# Side-chain requirements of a minibinder against a nucleotidyltransferase domain

The starting design is a 70-residue minibinder that lays two helices against a nucleotidyltransferase domain-containing protein from Eubacteriales. All structures and binding effects described here come from prediction, not from experiment.

Target sequence: MIEEIRKNHRLMEREKKQIIEQRKQKAIKAANDIAAMLKEKYCVSRVVLFGSLVDGKFDDYSDIDLYVEELEEDYFAALHEAQMIAGEIEVSIACSTDVVDSMRLNIEEKGVQL

Starting binder sequence: NDDDDDVEELARVLRRARMFYINFKWQFRNRDDDDEDDDEKERIRLLLELIRSILRAAMLFIIAREAARA

Predicted complex (target, then binder):
């Protein structure tokens, strides 16, 4: 009985890791699709992926964190369309005027240009 | 007030609120593992989810008002 409980714990842990990895791959694909959409429809010049997708602890609650240059008046329209592409995974779009110094350093040092 | 002016003002306010949300989330990103108990981590996560929900609802309102302007 105790061994059966331990076995079920190990199986649940392995399933959780598989689900998180699948979610991470969906998030990476969505980030690339969002970047293409922003460049084509909103004339964005640069999109940088940063945060937990790039540098570590992507989990069930993690966002797709995008830094975007030259996103103008239609910020919320662009964000809404990006969120539709990402589905259930939350999208955070930071613009060049919105980033604090520590976030800017993270984007510059670890960000992945899309 | 004019419909265009109201939507523009709301958008400016919400852009600032979203800036606060992004910075707030960034501020707590690396401290969850070491400095806080599990209850505090859960409260912060729930607060972030609440803020996210409010910002999403406000975004949808702006988009609906823009569509209604034709």
């Amino acid at each position: 009985m105790i061994e059966e409980i331990r076995k079920n714990h190990r199986l649940m842990e392995r399933e959780k890791k598989q689900i998180i990895e699948q979610r991470k791959q969906k998030a990476i694909k969505a980030a690339n699709d969002i970047a293409a959409m922003l460049k084509e429809k909103y004339c964005v010049s640069r999109v940088v992926l940063f945060g937990s997708l790039v540098d570590g602890k992507f989990d069930d609650y993690s966002d797709i964190d995008l830094y975007v240059e030259e996103l103008e008046e239609d910020y919320f329209a662009a964000l809404h369309e990006a969120q539709m592409i990402a589905g259930e995974i939350e999208v955070s779009i930071a613009c060049s005027t919105d980033v604090v110094d520590s976030m800017r350093l993270n984007i510059e040092e670890k960000g992945v240009q899309l | 007030n004019d419909d265009d002016d109201d939507v523009e003002e709301l958008a400016r306010v919400l852009r600032r609120a979203r800036m606060f949300y992004i910075n707030f989330k960034w501020q707590f990103r690396n401290r969850d593992d070491d400095d806080e108990d599990d209850d505090e981590k859960e409260r912060i996560r729930l607060l972030l989810e609440l803020i996210r929900s409010i910002l999403r609802a406000a975004m949808l309102f702006i988009i609906a008002r823009e569509a209604a302007r034709a």

On the binder's first helix, L14, R15 and R18 meet the target helix bearing Y75, F76 and L79. Further along, K25 pairs with the target's D63 and D65, and W26 rests against its F50, S102, M103 and N106. The second helix brings M59, I62 and I63 to the target surface around F76 and H80, while R52 and R56 approach target E90.

Mutations always refer to the binder. Each mutant is built on, and compared with, the current lead, which is initially the starting design.

## 1. K25R and I44T

Combining K25R with I44T is predicted to be neutral, and neither is kept. Arginine preserves the lysine's salt bridges to target D63 and D65, though not its hydrogen bond to S92. Position 44, on the second helix, has no stable target contact with either side chain.

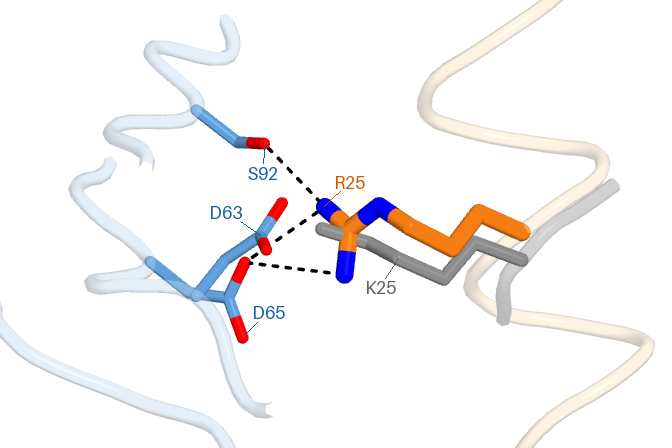
K25R beside target D63, D65 and S92, with the old side chain in gray, the new one in orange and target residues in blue. Dashes in these pictures mark polar contacts in a single prediction; the text counts only contacts that most of the models share.

## 2. R15H and I22K

The R15H/I22K mutant is a poorer predicted binder. In the current lead, R15 lies against target Y75 and pairs with D98, while I22 touches A94 and M103. A lysine could be costly in that nonpolar setting, but the mutant cannot be placed reliably on the target, so the cause is uncertain.

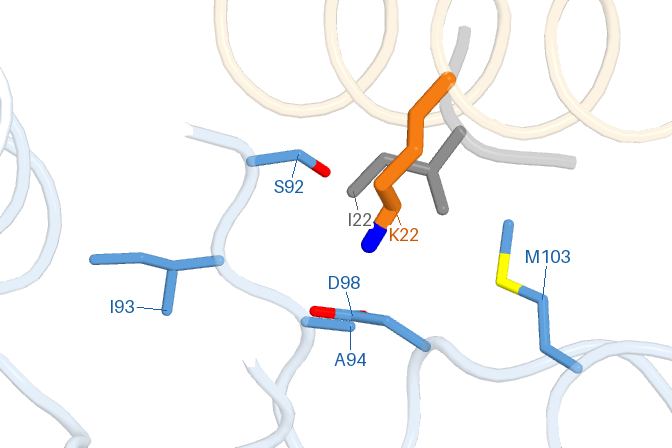
I22K near target S92, I93, A94, D98 and M103.

## 3. R18K, R29S and R56I

Together, R18K, R29S and R56I are predicted to impair binding. K18 stays against target Y75 and L79 but lacks the arginine's hydrogen bonds to Y75 and the V91 backbone. Binder positions 29 and 56 lose their salt bridges to target D55 and E90, respectively, and the binder's K25 releases target D65 and S92. The combined loss of polar contacts may be responsible.

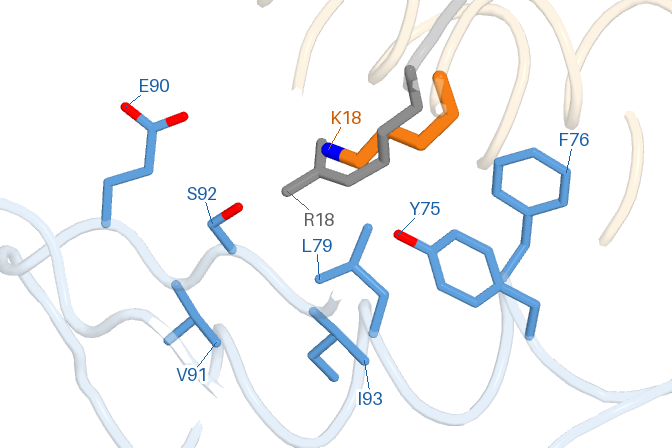
R18K among target Y75, F76, L79 and V91.

## 4. R31A

R31A leaves predicted binding essentially unchanged and is not adopted. This loop position holds no lasting contact with the target before or after, which probably explains why shortening it matters little.

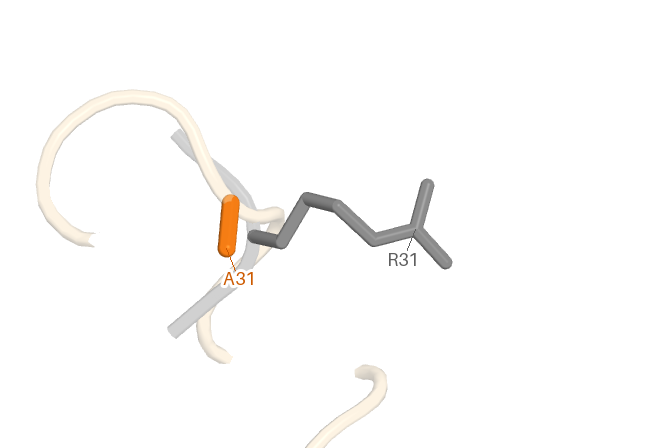
R31A, with no target residue close enough to be drawn.

## 5. R56E

R56E is predicted to improve binding and becomes the current lead. The arginine touched target Q83 and paired with E90, whereas the glutamate has no persistent partner on the target. Instead, E90 gains salt bridges from the binder's K25 and R52 and a hydrogen bond from its Y21. This rearrangement may outweigh the packing lost by binder I22 against target A94 and M103.

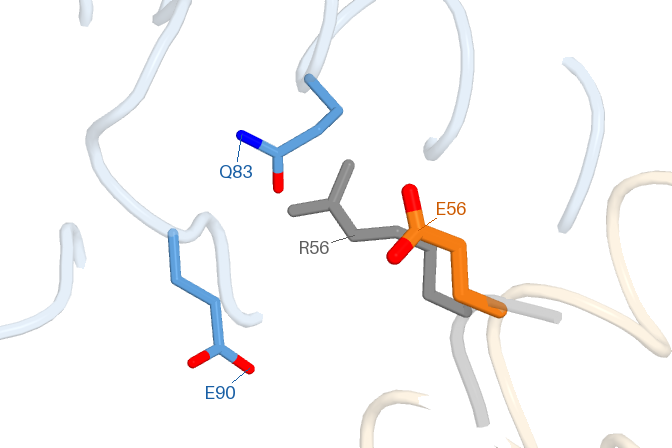
R56E beside target Q83 and E90.

## 6. N23D, R29S and R45N

With N23D, R29S and R45N, the design is expected to be a much weaker binder. N23 rested on target V100, which the aspartate only grazes, while positions 29 and 45 were already contributing little contact. Binder Y21 and K25 also let go of target E90, and W26 loses its hydrogen bond to target S102. A negative charge near the target's D98 is a plausible, though unisolated, cause.

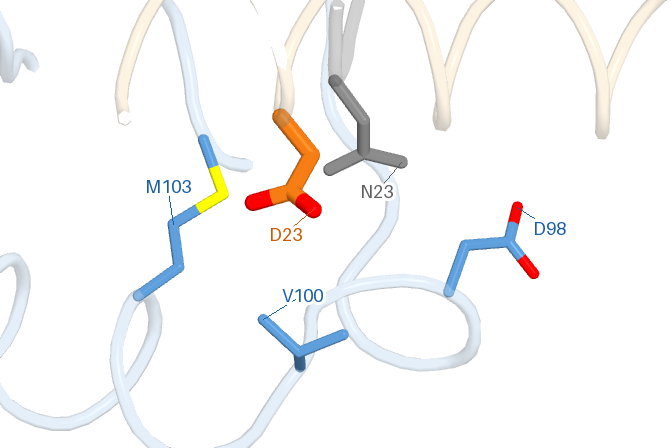
N23D near target D98, V100 and M103.

## 7. W26I and M59Y

The W26I/M59Y mutant underperforms badly in silico. W26 had spanned target F50, G51, S102, M103 and N106, and M59 had fitted against F76, L79 and H80. Isoleucine offers neither the indole's breadth nor its hydrogen bond to S102, and tyrosine is bulkier and stiffer than methionine. No trustworthy bound arrangement emerges, so either mutation could be responsible.

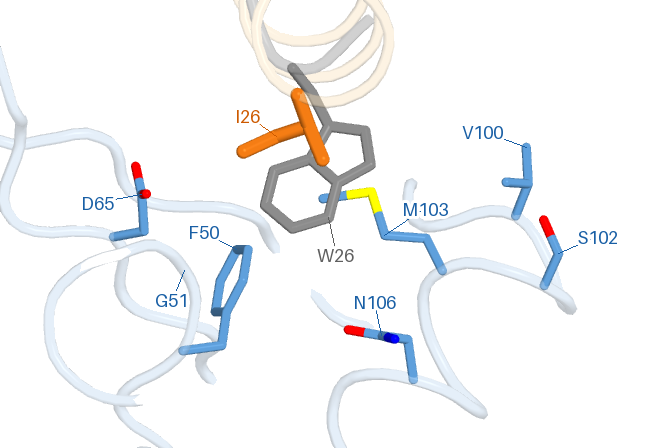
W26I among target F50, G51, S102, M103 and N106.

## 8. M19R and K25R

M19R with K25R performs about as well as the current lead in silico, and the pair is set aside. R19 adds a salt bridge to target D98 and a hydrogen bond to T97. R25 keeps the salt bridges to target D63 and E90 but drops the hydrogen bond to S92. The added polar contacts bring no net predicted gain.

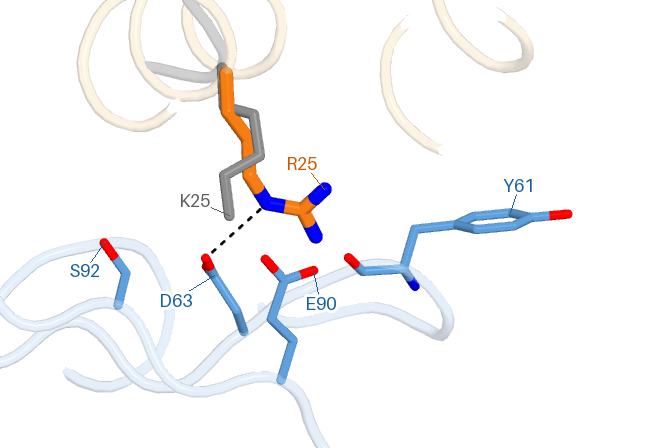
K25R near target Y61, D63, E90 and S92.

## 9. R15A

R15A is predicted to be deleterious. Alanine still touches target F76 but gives up the packing on Y75 and the salt bridge to D98. A new hydrogen bond from binder N23 to the target's V100 backbone apparently does not compensate, suggesting that the arginine's reach, charge or both are useful.

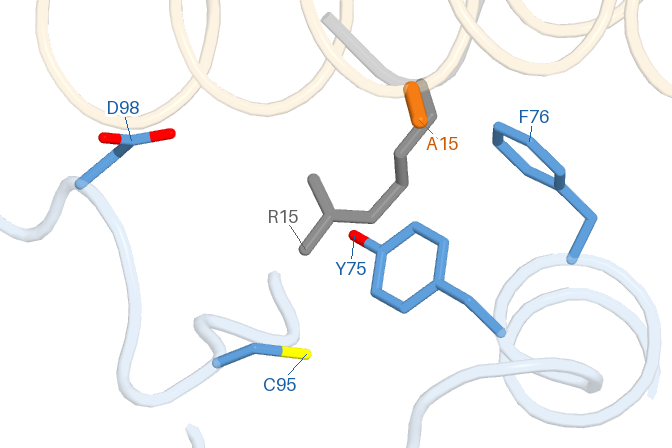
R15A near target Y75, F76, C95 and D98.

## 10. R15E

R15E makes a far poorer predicted binder. Glutamate retains contact with target Y75 but loses F76 and the salt bridge to D98. Since the penalty exceeds that of alanine, repulsion from this acidic neighbourhood probably adds to the lost attraction.

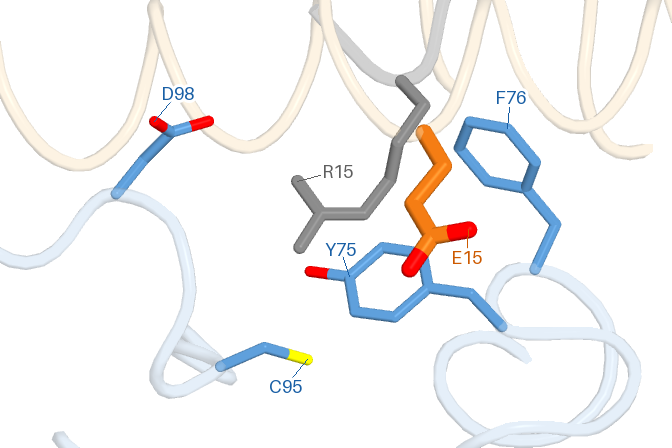
R15E near target Y75, F76, C95 and D98.

## 11. R18Q, K25R and I63L

The combination of R18Q, K25R and I63L outperforms the current lead in silico and replaces it. Q18 remains on target Y75 and F76, giving up L79 and the hydrogen bond to the V91 backbone. R25 pairs with target D63 and D65, in place of D63 and E90, and keeps the hydrogen bond to S92. L63 adds target A77 to its contact with H80.

Elsewhere, binder I22 regains target A94, and N23 bonds to the target's V100 backbone. The helices may be seated better, but no one mutation can be credited.

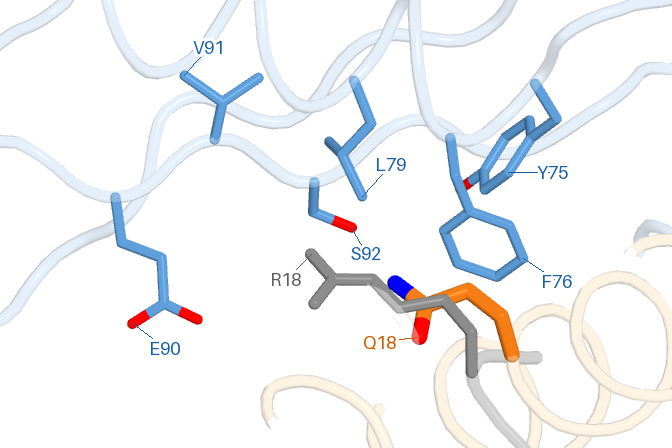
R18Q among target Y75, F76, L79 and V91.

## 12. N23F and R52K

N23F and R52K together are predicted to impair binding severely. Phenylalanine touches target V100 and M103 but cannot reproduce the asparagine's hydrogen bonds to the backbone of D98 and V100. K52 stays beside target E90 without the arginine's salt bridge. Either polar loss could contribute.

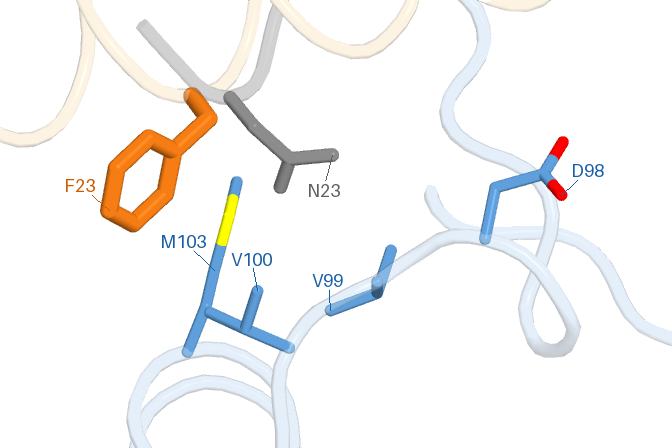
N23F near target D98, V99, V100 and M103.

## 13. R25V and L63Y

The R25V/L63Y mutant is expected to be a considerably weaker binder. Short, uncharged valine abandons target D63, D65 and S92, although binder R52 picks up a salt bridge to D63. On the second helix, tyrosine keeps target H80 but loses A77, perhaps because its ring fits less closely than leucine. The two effects cannot be separated.

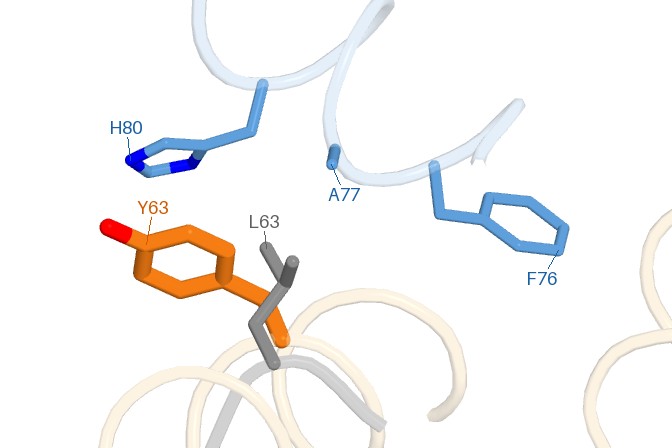
L63Y beside target F76, A77 and H80.

## 14. Q18H

Q18H underperforms in silico. Histidine keeps target Y75 and F76 and also reaches L79, while binder I22 loses target A94. The rigid ring may displace the first helix a little, but the contacts alone do not clearly explain the result.

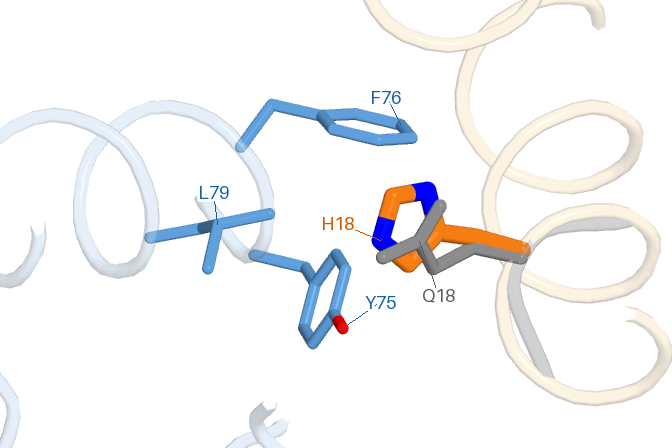
Q18H beside target Y75, F76 and L79.

## 15. I54R and I62L

I54R with I62L is predicted to be beneficial, and both are carried into the current lead. Position 54 on the second helix stays clear of the target, and L62 lies against target F76 as the isoleucine did. The contacts do not account for the gain. Both new residues favor helices more than isoleucine does, which might steady the binder.

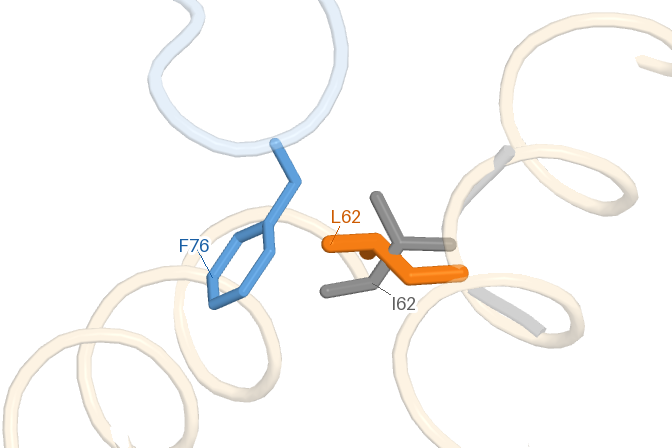
I62L against target F76.

## 16. Q27N

Q27N is predicted to be neutral and is not retained. Glutamine at this first-helix position rests on target V100, whereas the shorter asparagine merely brushes V100 and S102. That contact appears to be peripheral.

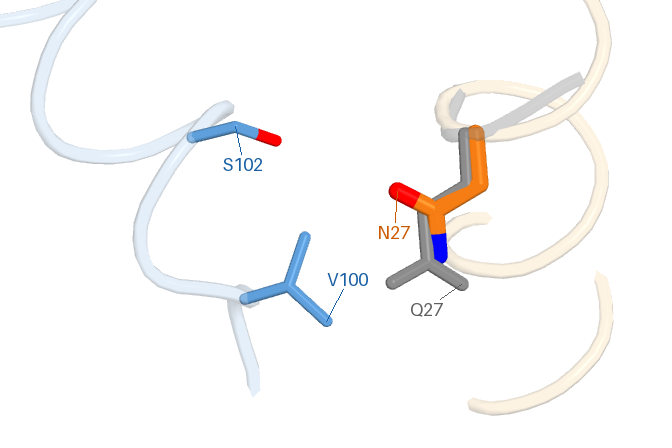
Q27N near target V100 and S102.

## 17. R15M and N23Y

The R15M/N23Y mutant is a poorer predicted binder. In the current lead, R15 hydrogen-bonds to the backbone of target L71 and E72, and N23 to that of D98 and V100. The replacements offer only packing, M15 on target Y75 and C95 and Y23 on V100, and binder W26 also loses target S102. Nonpolar contact seems an inadequate substitute for these bonds.

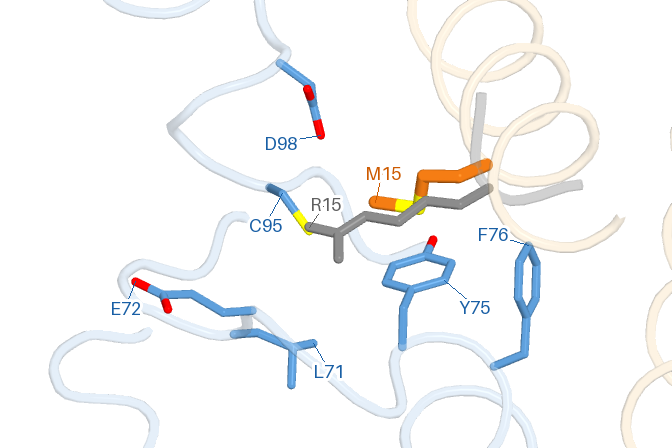
R15M among target L71, E72, Y75, C95 and D98.

## 18. N23W, R29Y and R52I

Introducing N23W, R29Y and R52I is predicted to be strongly deleterious. W23 forfeits the backbone hydrogen bonds and scarcely reaches target V100 and M103, while I52 loses target E90 altogether. Y29 gains contact with target G51, and binder R15 swings from the target's L71 and E72 toward T97 and D98. As with N23F/R52K, the penalty may reflect losing polar anchors on both helices.

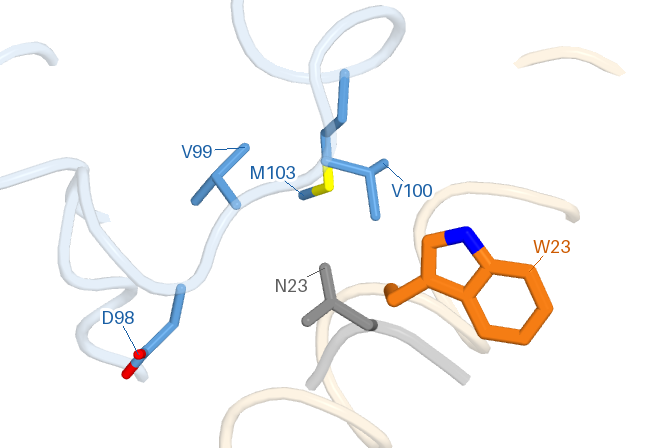
N23W near target D98, V99, V100 and M103.

## What the target asks of a binder

The best design overall is mutant 15, which carries R18Q, K25R, I54R, R56E, I62L and I63L. It is a far better predicted binder than the starting design, and its interface is modelled with confidence.

Final binder sequence: NDDDDDVEELARVLRRAQMFYINFRWQFRNRDDDDEDDDEKERIRLLLELIRSRLEAAMLFLLAREAARA

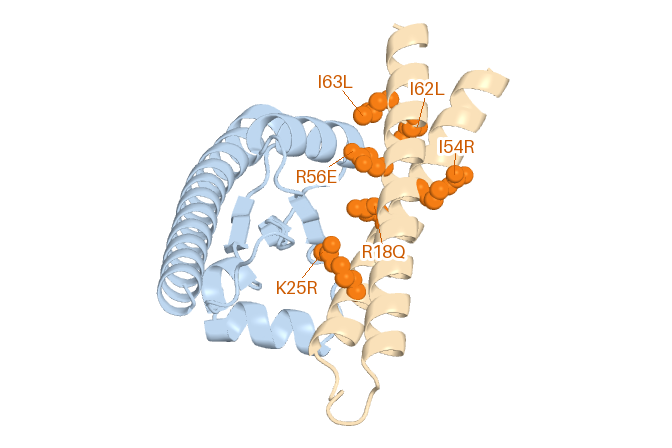
The final complex, with the target in pale blue, the binder in pale orange and side chains that differ from the start as orange spheres.

The predictions favor nonpolar cover for the target helix bearing F76, supplied by binder L14, M59, L62 and L63, with glutamine preferred to histidine at position 18. On the first helix, I22 meets target A94, and the broad ring of W26 spans the target's F50, S102, M103 and N106.

Around this packing, they favor well-placed polar groups. Binder position 15 suits arginine, which can reach either the target's D98 or its L71 and E72 backbone. Position 25 suits lysine or arginine facing target D63 and D65, and position 52 suits arginine facing E90, with glutamate preferred to arginine at nearby position 56. The small amide of N23 matches the target backbone at D98 and V100.

The clearest mutations to avoid are alanine and especially glutamate at position 15. Acidic or aromatic residues at 23, valine at 25, isoleucine at 26, replacements of R52, and tyrosine at 59 or 63 also look unfavorable, although each appears only alongside other mutations. Extra contacts alone do not ensure better predicted binding.